The target is ferrous iron transport protein A (FeoA), a small bacterial protein associated with iron uptake. Its binding site comprises a helix and neighbouring loops, and the binder is an antibody Fv.

Target sequence: MILNKRPVFSNRSPRTHSLSTVPAGTTVRIGAVEGDRTTRFRLLELGFTPGQEITPVASAPFGGPVAVALRGTIVALRSAEADCIRL

Starting design: VH: QVQLVQSGAEVKKPGASVKVSCKASGYTFTSYIAQWVRQAPGQGLEWMGEIYPEVDVTEYTENFKDRVTMTRDTSTSTVYMELSSLRSEDTAVYYCAREDKEYYINFRSDVWGQGTLVTVSS VL: DIQMTQSPSSLSASVGDRVTITCGASENINNKVNWYQQKPGKAPKLLIYGASNLADGVPSRFSGSGSGTDFTLTISSLQPEDFATYYCQNNLSIYITFGQGTKVEIK

A model of the two together, with the target as the first chain:
């Protein structure tokens, strides 16, 4: 269930609902953190919690890391980790 | 000397709520996940959900998400599970457990509370 | 949710027997399986974590193996105190699931 469950949004594209799709400089609020327990726990411990505001600030090309502003610091996420952060 | 001590047995009528407490001692309370698992008479273990006290984040299984609330009080190192709209099938022993995450590699529930019998009868 | 299916549901065995309990996961969970022992009226007790690691204080006659979808708990020489119900647990996914349990009884 968890690994294959993503929020279903009537009348909305699923691909617009993860951090990976947010343009640099756009502040968003975290809805949920998905992934396996290892990934989820690590993201939560870094401060990526439901309701938290975050702003992607840079990304490396071709699926490279995403730099994310979080509570006044910059955190680098792998693209797979950014995919786990649902808006 | 790590231990979890749960509140005593409860008898409830259908439609009521119950709040079971689980007091932790002997470890850094906020550093471990707290689990809730129940067991109806003669049945297996059923995971209800968990709470991460450090960041106050919960996860509940689909079966309980509409009726369960898990909370914590960091000043008393205590987690709580409240189950509302009780039915006779909610009669069970309710366990809390500490889950060690060992650097996010080997999650395991290594310490369990003694269990709290909740009986729901007309 | 990842389903964990134990086999057998129950078994009878004599002291000294080798006992094997299996657990199948509905999808690949790598090595993220724990095993718990539960005696009547008691809380579960951790035996094995990460498919094959023996928990502290657990006798060496207990062992675990497997990866992917197929996992095994083995008791090499059953002792009187091993009569209990055994549960496997998936903890790869965000929602934890248990197998239905295997009751080990004295013949």
């Amino acid at each position: 269930m968890i690994l294959n469950k993503r929020p279903v949004f009537s009348n909305r594209s699923p691909r617009t609902h993860s951090l990976s799709t947010v343009p640099a400089g756009t502040t968003v609020r975290i809805g949920a953190v998905e992934g396996d327990r290892t990934t989820r726990f690590r993201l939560l411990e870094l401060g990526f919690t439901p309701g938290q505001e975050i702003t992607p600030v840079a990304s490396a090309p071709f699926g490279g890391p995403v730099a994310v502003a979080l509570r006044g610091t910059i955190v680098a996420l792998r693209s797979a980790e950014a995919d786990c952060i649902r808006l | 000397q790590v231990q979890l001590v749960q509140s005593g047995a409860e008898v409830k009528k259908p439609g009521a709520s119950v709040k079971v407490s689980c007091k932790a001692s002997g470890y850094t309370f906020t550093s471990y996940i707290a689990q809730w698992v129940r067991q109806a008479p003669g049945q297996g273990l059923e995971w209800m959900g968990e709470i991460y006290p450090e960041v106050d984040v919960t996860e509940y299984t689909e079966n309980f998400k509409d009726r369960v609330t898990m909370t914590r009080d960091t000043s008393t190192s205590t987690v709580y599970m409240e189950l509302s709209s009780l039915r006779s099938e909610d009669t069970a022993v309710y366990y809390c457990a500490r889950e060690d995450k060992e650097y996010y590699i080997n999650f395991r529930s290594d310490v369990w509370g003694q269990g709290t019998l909740v009986t729901v009868s007309s | 949710d990842i389903q964990m299916t134990q086999s057998p549901s129950s078994l009878s065995a004599s002291v000294g027997d080798r006992v094997t309990i299996t657990c199948g996961a509905s999808e690949n969970i790598n090595n993220k399986v724990n095993w718990y022992q539960q005696k009547p009226g008691k809380a579960p007790k951790l035996l094995i974590y990460g498919a094959s690691n023996l928990a502290d204080g657990v006798p060496s006659r207990f062992s675990g193996s497997g990866s992917g979808t197929d996992f095994t708990l083995t008791i090499s020489s059953l002792q009187p105190e091993d009569f209990a119900t055994y549960y496997c647990q998936n903890n790869l996914s965000i929602y934890i699931t248990f197998g239905q349990g295997t009751k080990v009884e004295i013949k």

Binder residues carry the prefix VH or VL and are numbered sequentially along each chain; unprefixed residues are the target's. The helix presents basic Arg37 and Arg40, hydrophobic Phe41 and Leu44, and acidic Glu45. All structures and outcomes are computational predictions rather than measurements. The starting design serves as the first lead.

## Design 1

Substituting VL leucine 92 to asparagine and VL isoleucine 94 to leucine is predicted to weaken binding. VL Asn92 keeps the backbone hydrogen bond with Arg37 but loses contact with Asp36, while VL Leu94 still rests against Arg40. The pose also shifts, so the cause is uncertain.

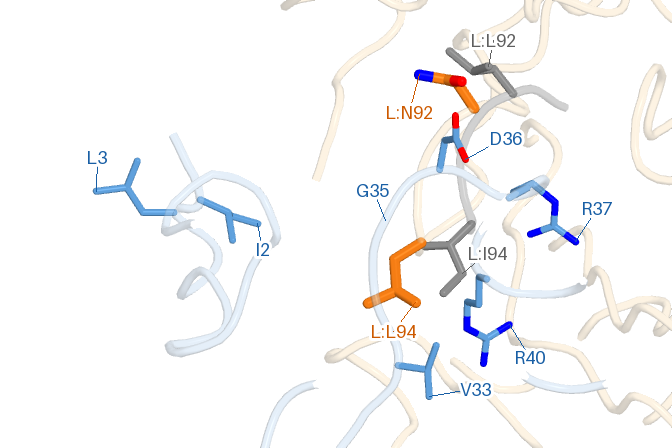
VL leucine 92 to asparagine and isoleucine 94 to leucine near Asp36, Arg37 and Arg40, with old side chains gray, new ones orange and target residues blue. Here and below, any dashes link polar atoms that lie close in one sampled model; only those that persist from model to model count as bonds in the text.

## Design 2

The binder bearing VH glutamate 54 to arginine and VL asparagine 91 to valine is predicted to bind better than the current lead. VH Glu54 lay near the like-charged Glu45; arginine forms a salt bridge there, while VH Lys101 loses its own. VL position 91 only grazes Arg37 before and after. Relieved repulsion is the likely explanation, though neither substitution is tested alone. Both are carried forward.

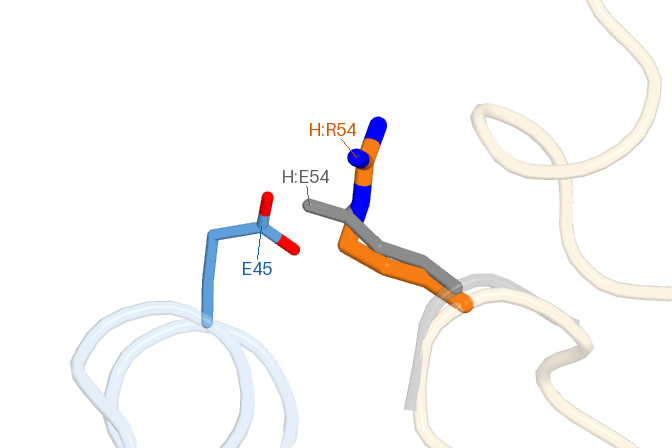
VH glutamate 54 to arginine beside Glu45.

## Design 3

Against the current lead, VH glutamate 50 to methionine with VL leucine 92 to arginine sharply lowers predicted affinity. Methionine still touches Phe41 but cannot keep the salt bridge with Arg37, and VL Arg92 loses contact with Asp36. Removing a countercharge from Arg37 is plausibly costly.

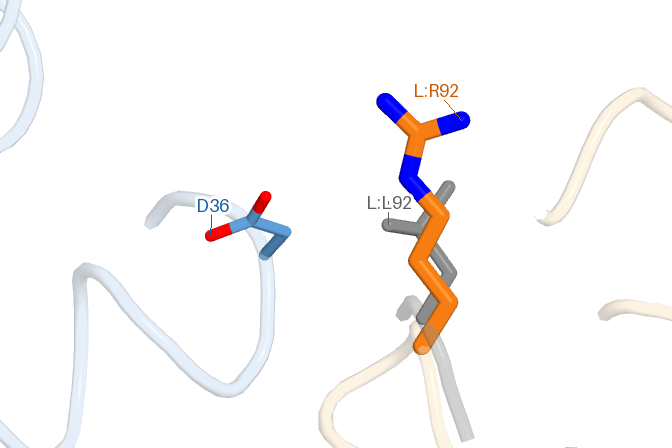
VL leucine 92 to arginine beside Asp36.

## Design 4

The computed effect of VH phenylalanine 107 to glutamate with VL isoleucine 94 to aspartate is strongly negative. No reliable pose emerges. In the lead, VH Phe107 lies against Arg37, Thr38 and Phe41, and VL Ile94 against Glu34, Gly35 and Arg40. Carboxylates probably replace this nonpolar packing poorly, despite the nearby arginines.

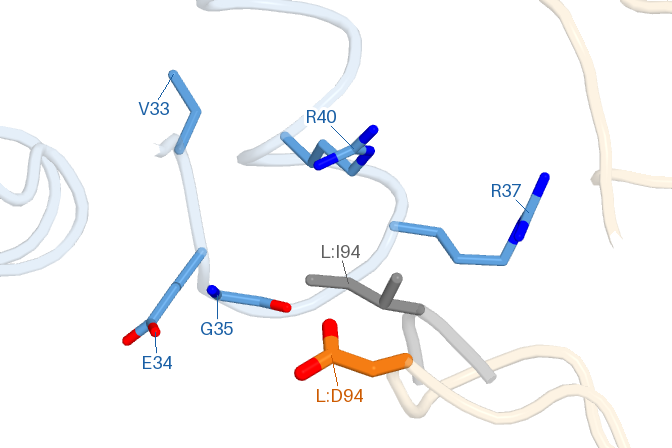
VL isoleucine 94 to aspartate, laid onto the earlier pose, near Glu34, Gly35 and Arg40.

## Design 5

Substituting VH valine 55 to phenylalanine and VH phenylalanine 107 to tyrosine weakens predicted binding. VH Phe55 reaches beyond Thr49 to Leu44 and Glu45, but VH Tyr107 loses Arg37, and VH Tyr52 and VH Tyr104 both leave Phe41. The added bulk may disturb the aromatic cluster.

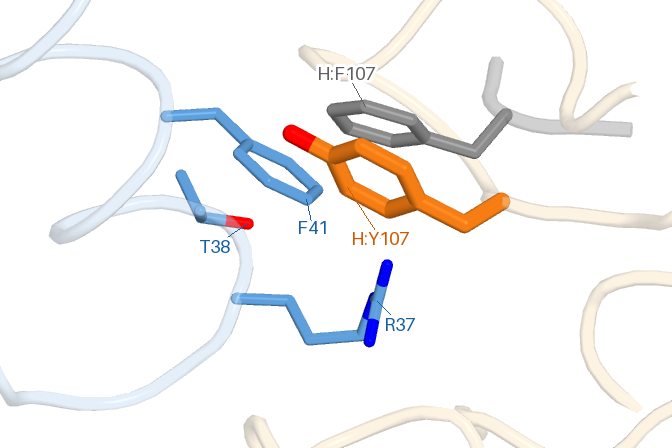
VH phenylalanine 107 to tyrosine with Arg37, Thr38 and Phe41.

## Design 6

The binder bearing VH tyrosine 52 to tryptophan and VL isoleucine 94 to proline is expected to bind far worse than the current lead. Tryptophan keeps Phe41 and reaches Leu44 but gives up the hydrogen bond to Glu45. Proline trades Glu34, Gly35 and Arg40 for Phe9. Either loss could contribute.

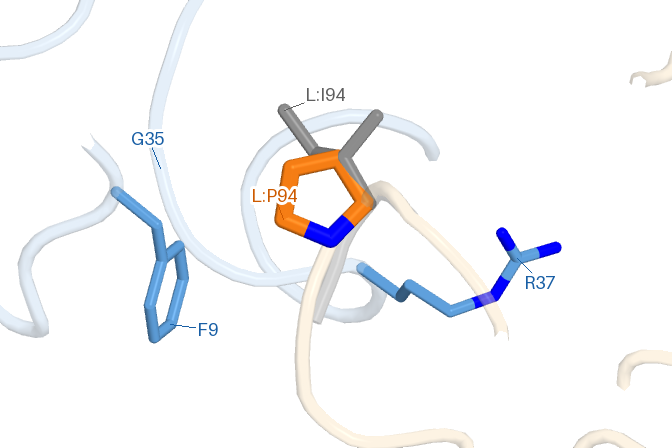
VL isoleucine 94 to proline near Phe9, Gly35 and Arg37, with the old binder laid onto the new pose.

## Design 7

Relative to the current lead, VL valine 91 to threonine with VL leucine 92 to lysine leaves predicted affinity about level. VL position 91 remains marginal to Arg37. VL Lys92 loses Asp36 but keeps the backbone hydrogen bond with Arg37, suggesting that the main chain matters most here. The lead stands.

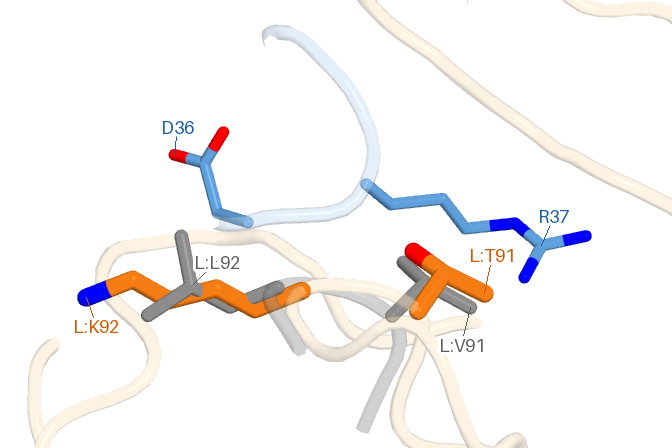
VL valine 91 to threonine and leucine 92 to lysine near Asp36 and Arg37.

## Design 8

The modelled effect of VH phenylalanine 107 to leucine with VL isoleucine 94 to tyrosine is strongly negative. The complex cannot be placed with confidence. Leucine may be unable to reproduce the ring's flat contact with the helix, or tyrosine may crowd the Glu34 loop.

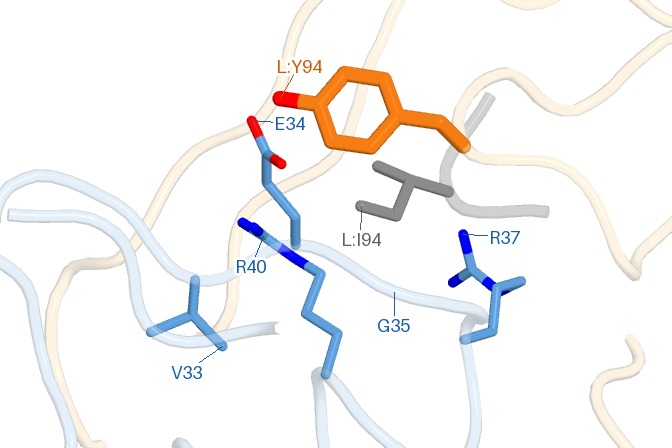
VL isoleucine 94 to tyrosine, laid onto the earlier pose, near Glu34, Gly35 and Arg40.

## Design 9

Substituting VH tyrosine 104 to glutamine and VL isoleucine 94 to tyrosine is predicted to weaken binding greatly. VH Tyr104 spanned Thr38, Phe41, Arg42 and Glu45, whereas glutamine makes no lasting contact. VL Tyr94 retains only a hydrogen bond between its backbone and Arg37. Both positions thus lose their packing, which probably explains the decline.

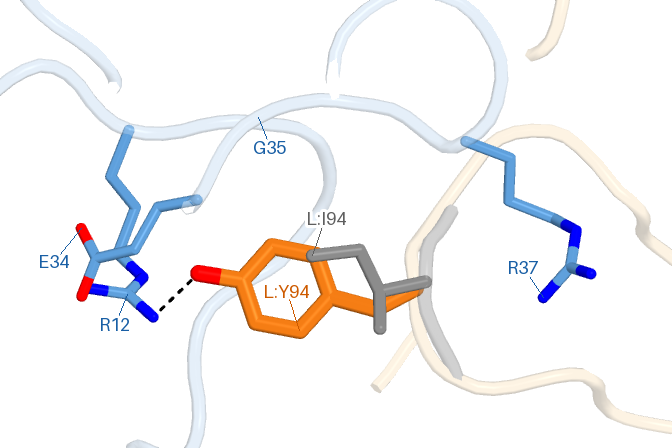
VL isoleucine 94 to tyrosine near Glu34, Gly35 and Arg37, with the old binder laid onto the new pose.

## Design 10

The binder bearing VH isoleucine 33 to leucine and VH phenylalanine 107 to tyrosine is predicted to bind far worse than the current lead. No dependable pose is found. Both original residues touch Phe41, so even conservative changes may spoil a close fit around that ring.

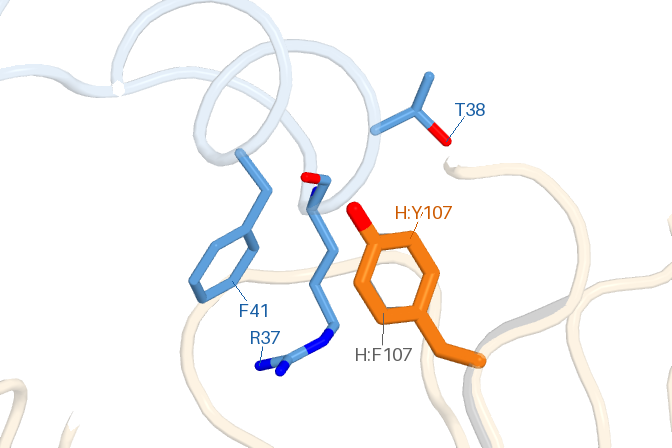
VH phenylalanine 107 to tyrosine, laid onto the earlier pose, with Arg37, Thr38 and Phe41.

## Design 11

Against the current lead, VH isoleucine 33 to leucine with VH tyrosine 52 to aspartate sharply lowers computed affinity. The pose is again unresolved. Aspartate removes a ring from beside Phe41 and would put negative charge near Glu45, although VH Leu33 may share the cost.

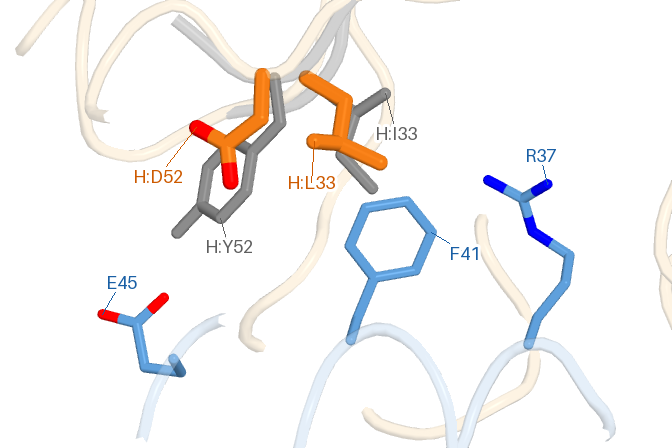
VH isoleucine 33 to leucine and tyrosine 52 to aspartate, laid onto the earlier pose, near Phe41 and Glu45.

## Design 12

The predicted effect of VH isoleucine 33 to phenylalanine with VL leucine 92 to phenylalanine is negative. Both rings keep their predecessors' contacts, with Phe41 and with Asp36 and Arg37 respectively. However, VH Tyr104 no longer packs against Thr38 or Glu45, perhaps because of crowding around Phe41.

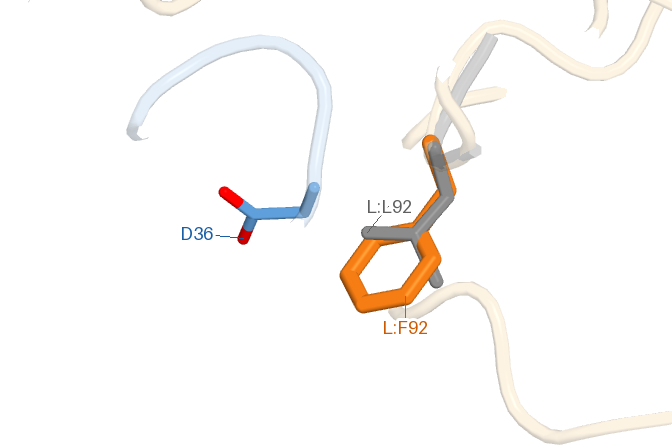
VL leucine 92 to phenylalanine beside Asp36, with the old binder laid onto the new pose.

## Design 13

Substituting VH isoleucine 33 to valine and VH tyrosine 52 to histidine weakens modelled binding. Both smaller residues still touch Phe41, but Glu45 loses its hydrogen bond from VH position 52 and its salt bridge with VH Arg54. VH Lys101 and VH Tyr104 engage it instead, apparently without compensating.

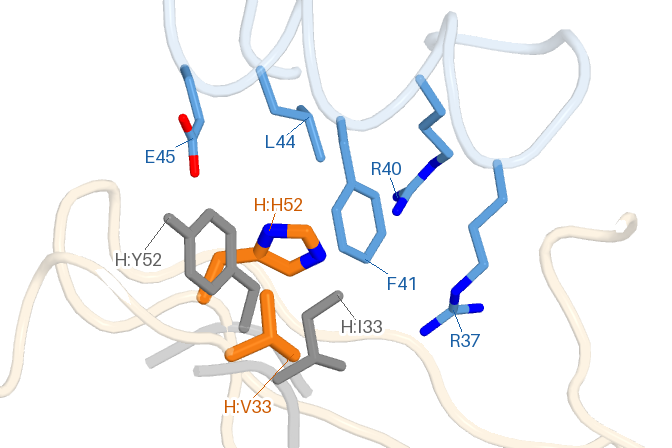
VH isoleucine 33 to valine and tyrosine 52 to histidine near Phe41, Leu44 and Glu45.

## Design 14

The binder bearing VH tyrosine 103 to glycine and VL isoleucine 94 to glutamine is predicted to bind better than the current lead. Glutamine preserves packing against Glu34 and Arg40, and hydrogen bonds to the Gly35 backbone in place of the earlier bond to Arg37. VH Tyr103 had no persistent contact, and glycine only brushes Arg42. The new hydrogen bond or a more flexible loop could be responsible. Both substitutions are carried forward.

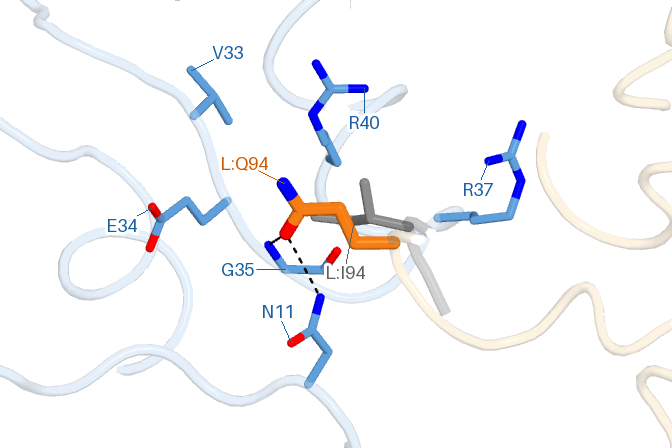
VL isoleucine 94 to glutamine near Glu34, Gly35 and Arg40, with the old binder laid onto the new pose.

## Design 15

Relative to the current lead, VH valine 55 to leucine with VL leucine 92 to tyrosine leaves predicted affinity about unchanged. VH Leu55 exchanges Thr49 for Leu44. VL Tyr92 adds contact with Asp36 and keeps the backbone bond with Arg37, while VH Glu50 loses Phe41. These changes appear to balance, and the lead stands.

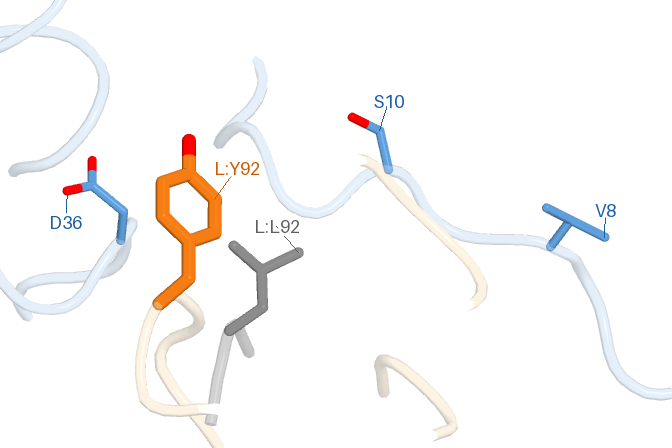
VL leucine 92 to tyrosine near Val8, Ser10 and Asp36.

## Requirements of the site

Design 14 is the best overall, combining VH Arg54, VH Gly103, VL Val91 and VL Gln94. It is predicted to bind far better than the starting design, with a confidently modelled interface.

Final design: VH: QVQLVQSGAEVKKPGASVKVSCKASGYTFTSYIAQWVRQAPGQGLEWMGEIYPRVDVTEYTENFKDRVTMTRDTSTSTVYMELSSLRSEDTAVYYCAREDKEGYINFRSDVWGQGTLVTVSS VL: DIQMTQSPSSLSASVGDRVTITCGASENINNKVNWYQQKPGKAPKLLIYGASNLADGVPSRFSGSGSGTDFTLTISSLQPEDFATYYCQNVLSQYITFGQGTKVEIK

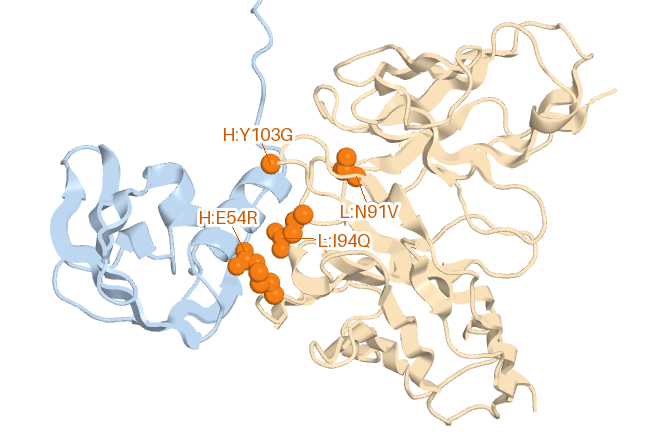
The final complex, with the target pale blue, the binder pale orange and side chains that differ from the start as orange spheres.

The predictions favor a close-fitting hydrophobic cluster around Phe41: isoleucine at VH 33, tyrosine at VH 52 and VH 104, and phenylalanine at VH 107. Every design altering these fares worse, although always with a second substitution present. Around the cluster, they favor complementary charge, with VH Glu50, VH Glu59 and VH Glu99 facing Arg37 and Arg40, and VH Arg54 facing Glu45. VH Val57 and VL Ile96 add nonpolar contact with Leu44 and Arg37.

At VL 94, the favored design has a glutamine that both packs and hydrogen bonds to the Gly35 backbone; designs with leucine, aspartate, proline or tyrosine there all score lower. VL 92 appears to act mainly through its backbone and, like VL 91 and VH 55, tolerates some variation. The changes to avoid are reshaping the cluster around Phe41, removing an acidic partner of Arg37 and placing negative charge beside Glu45.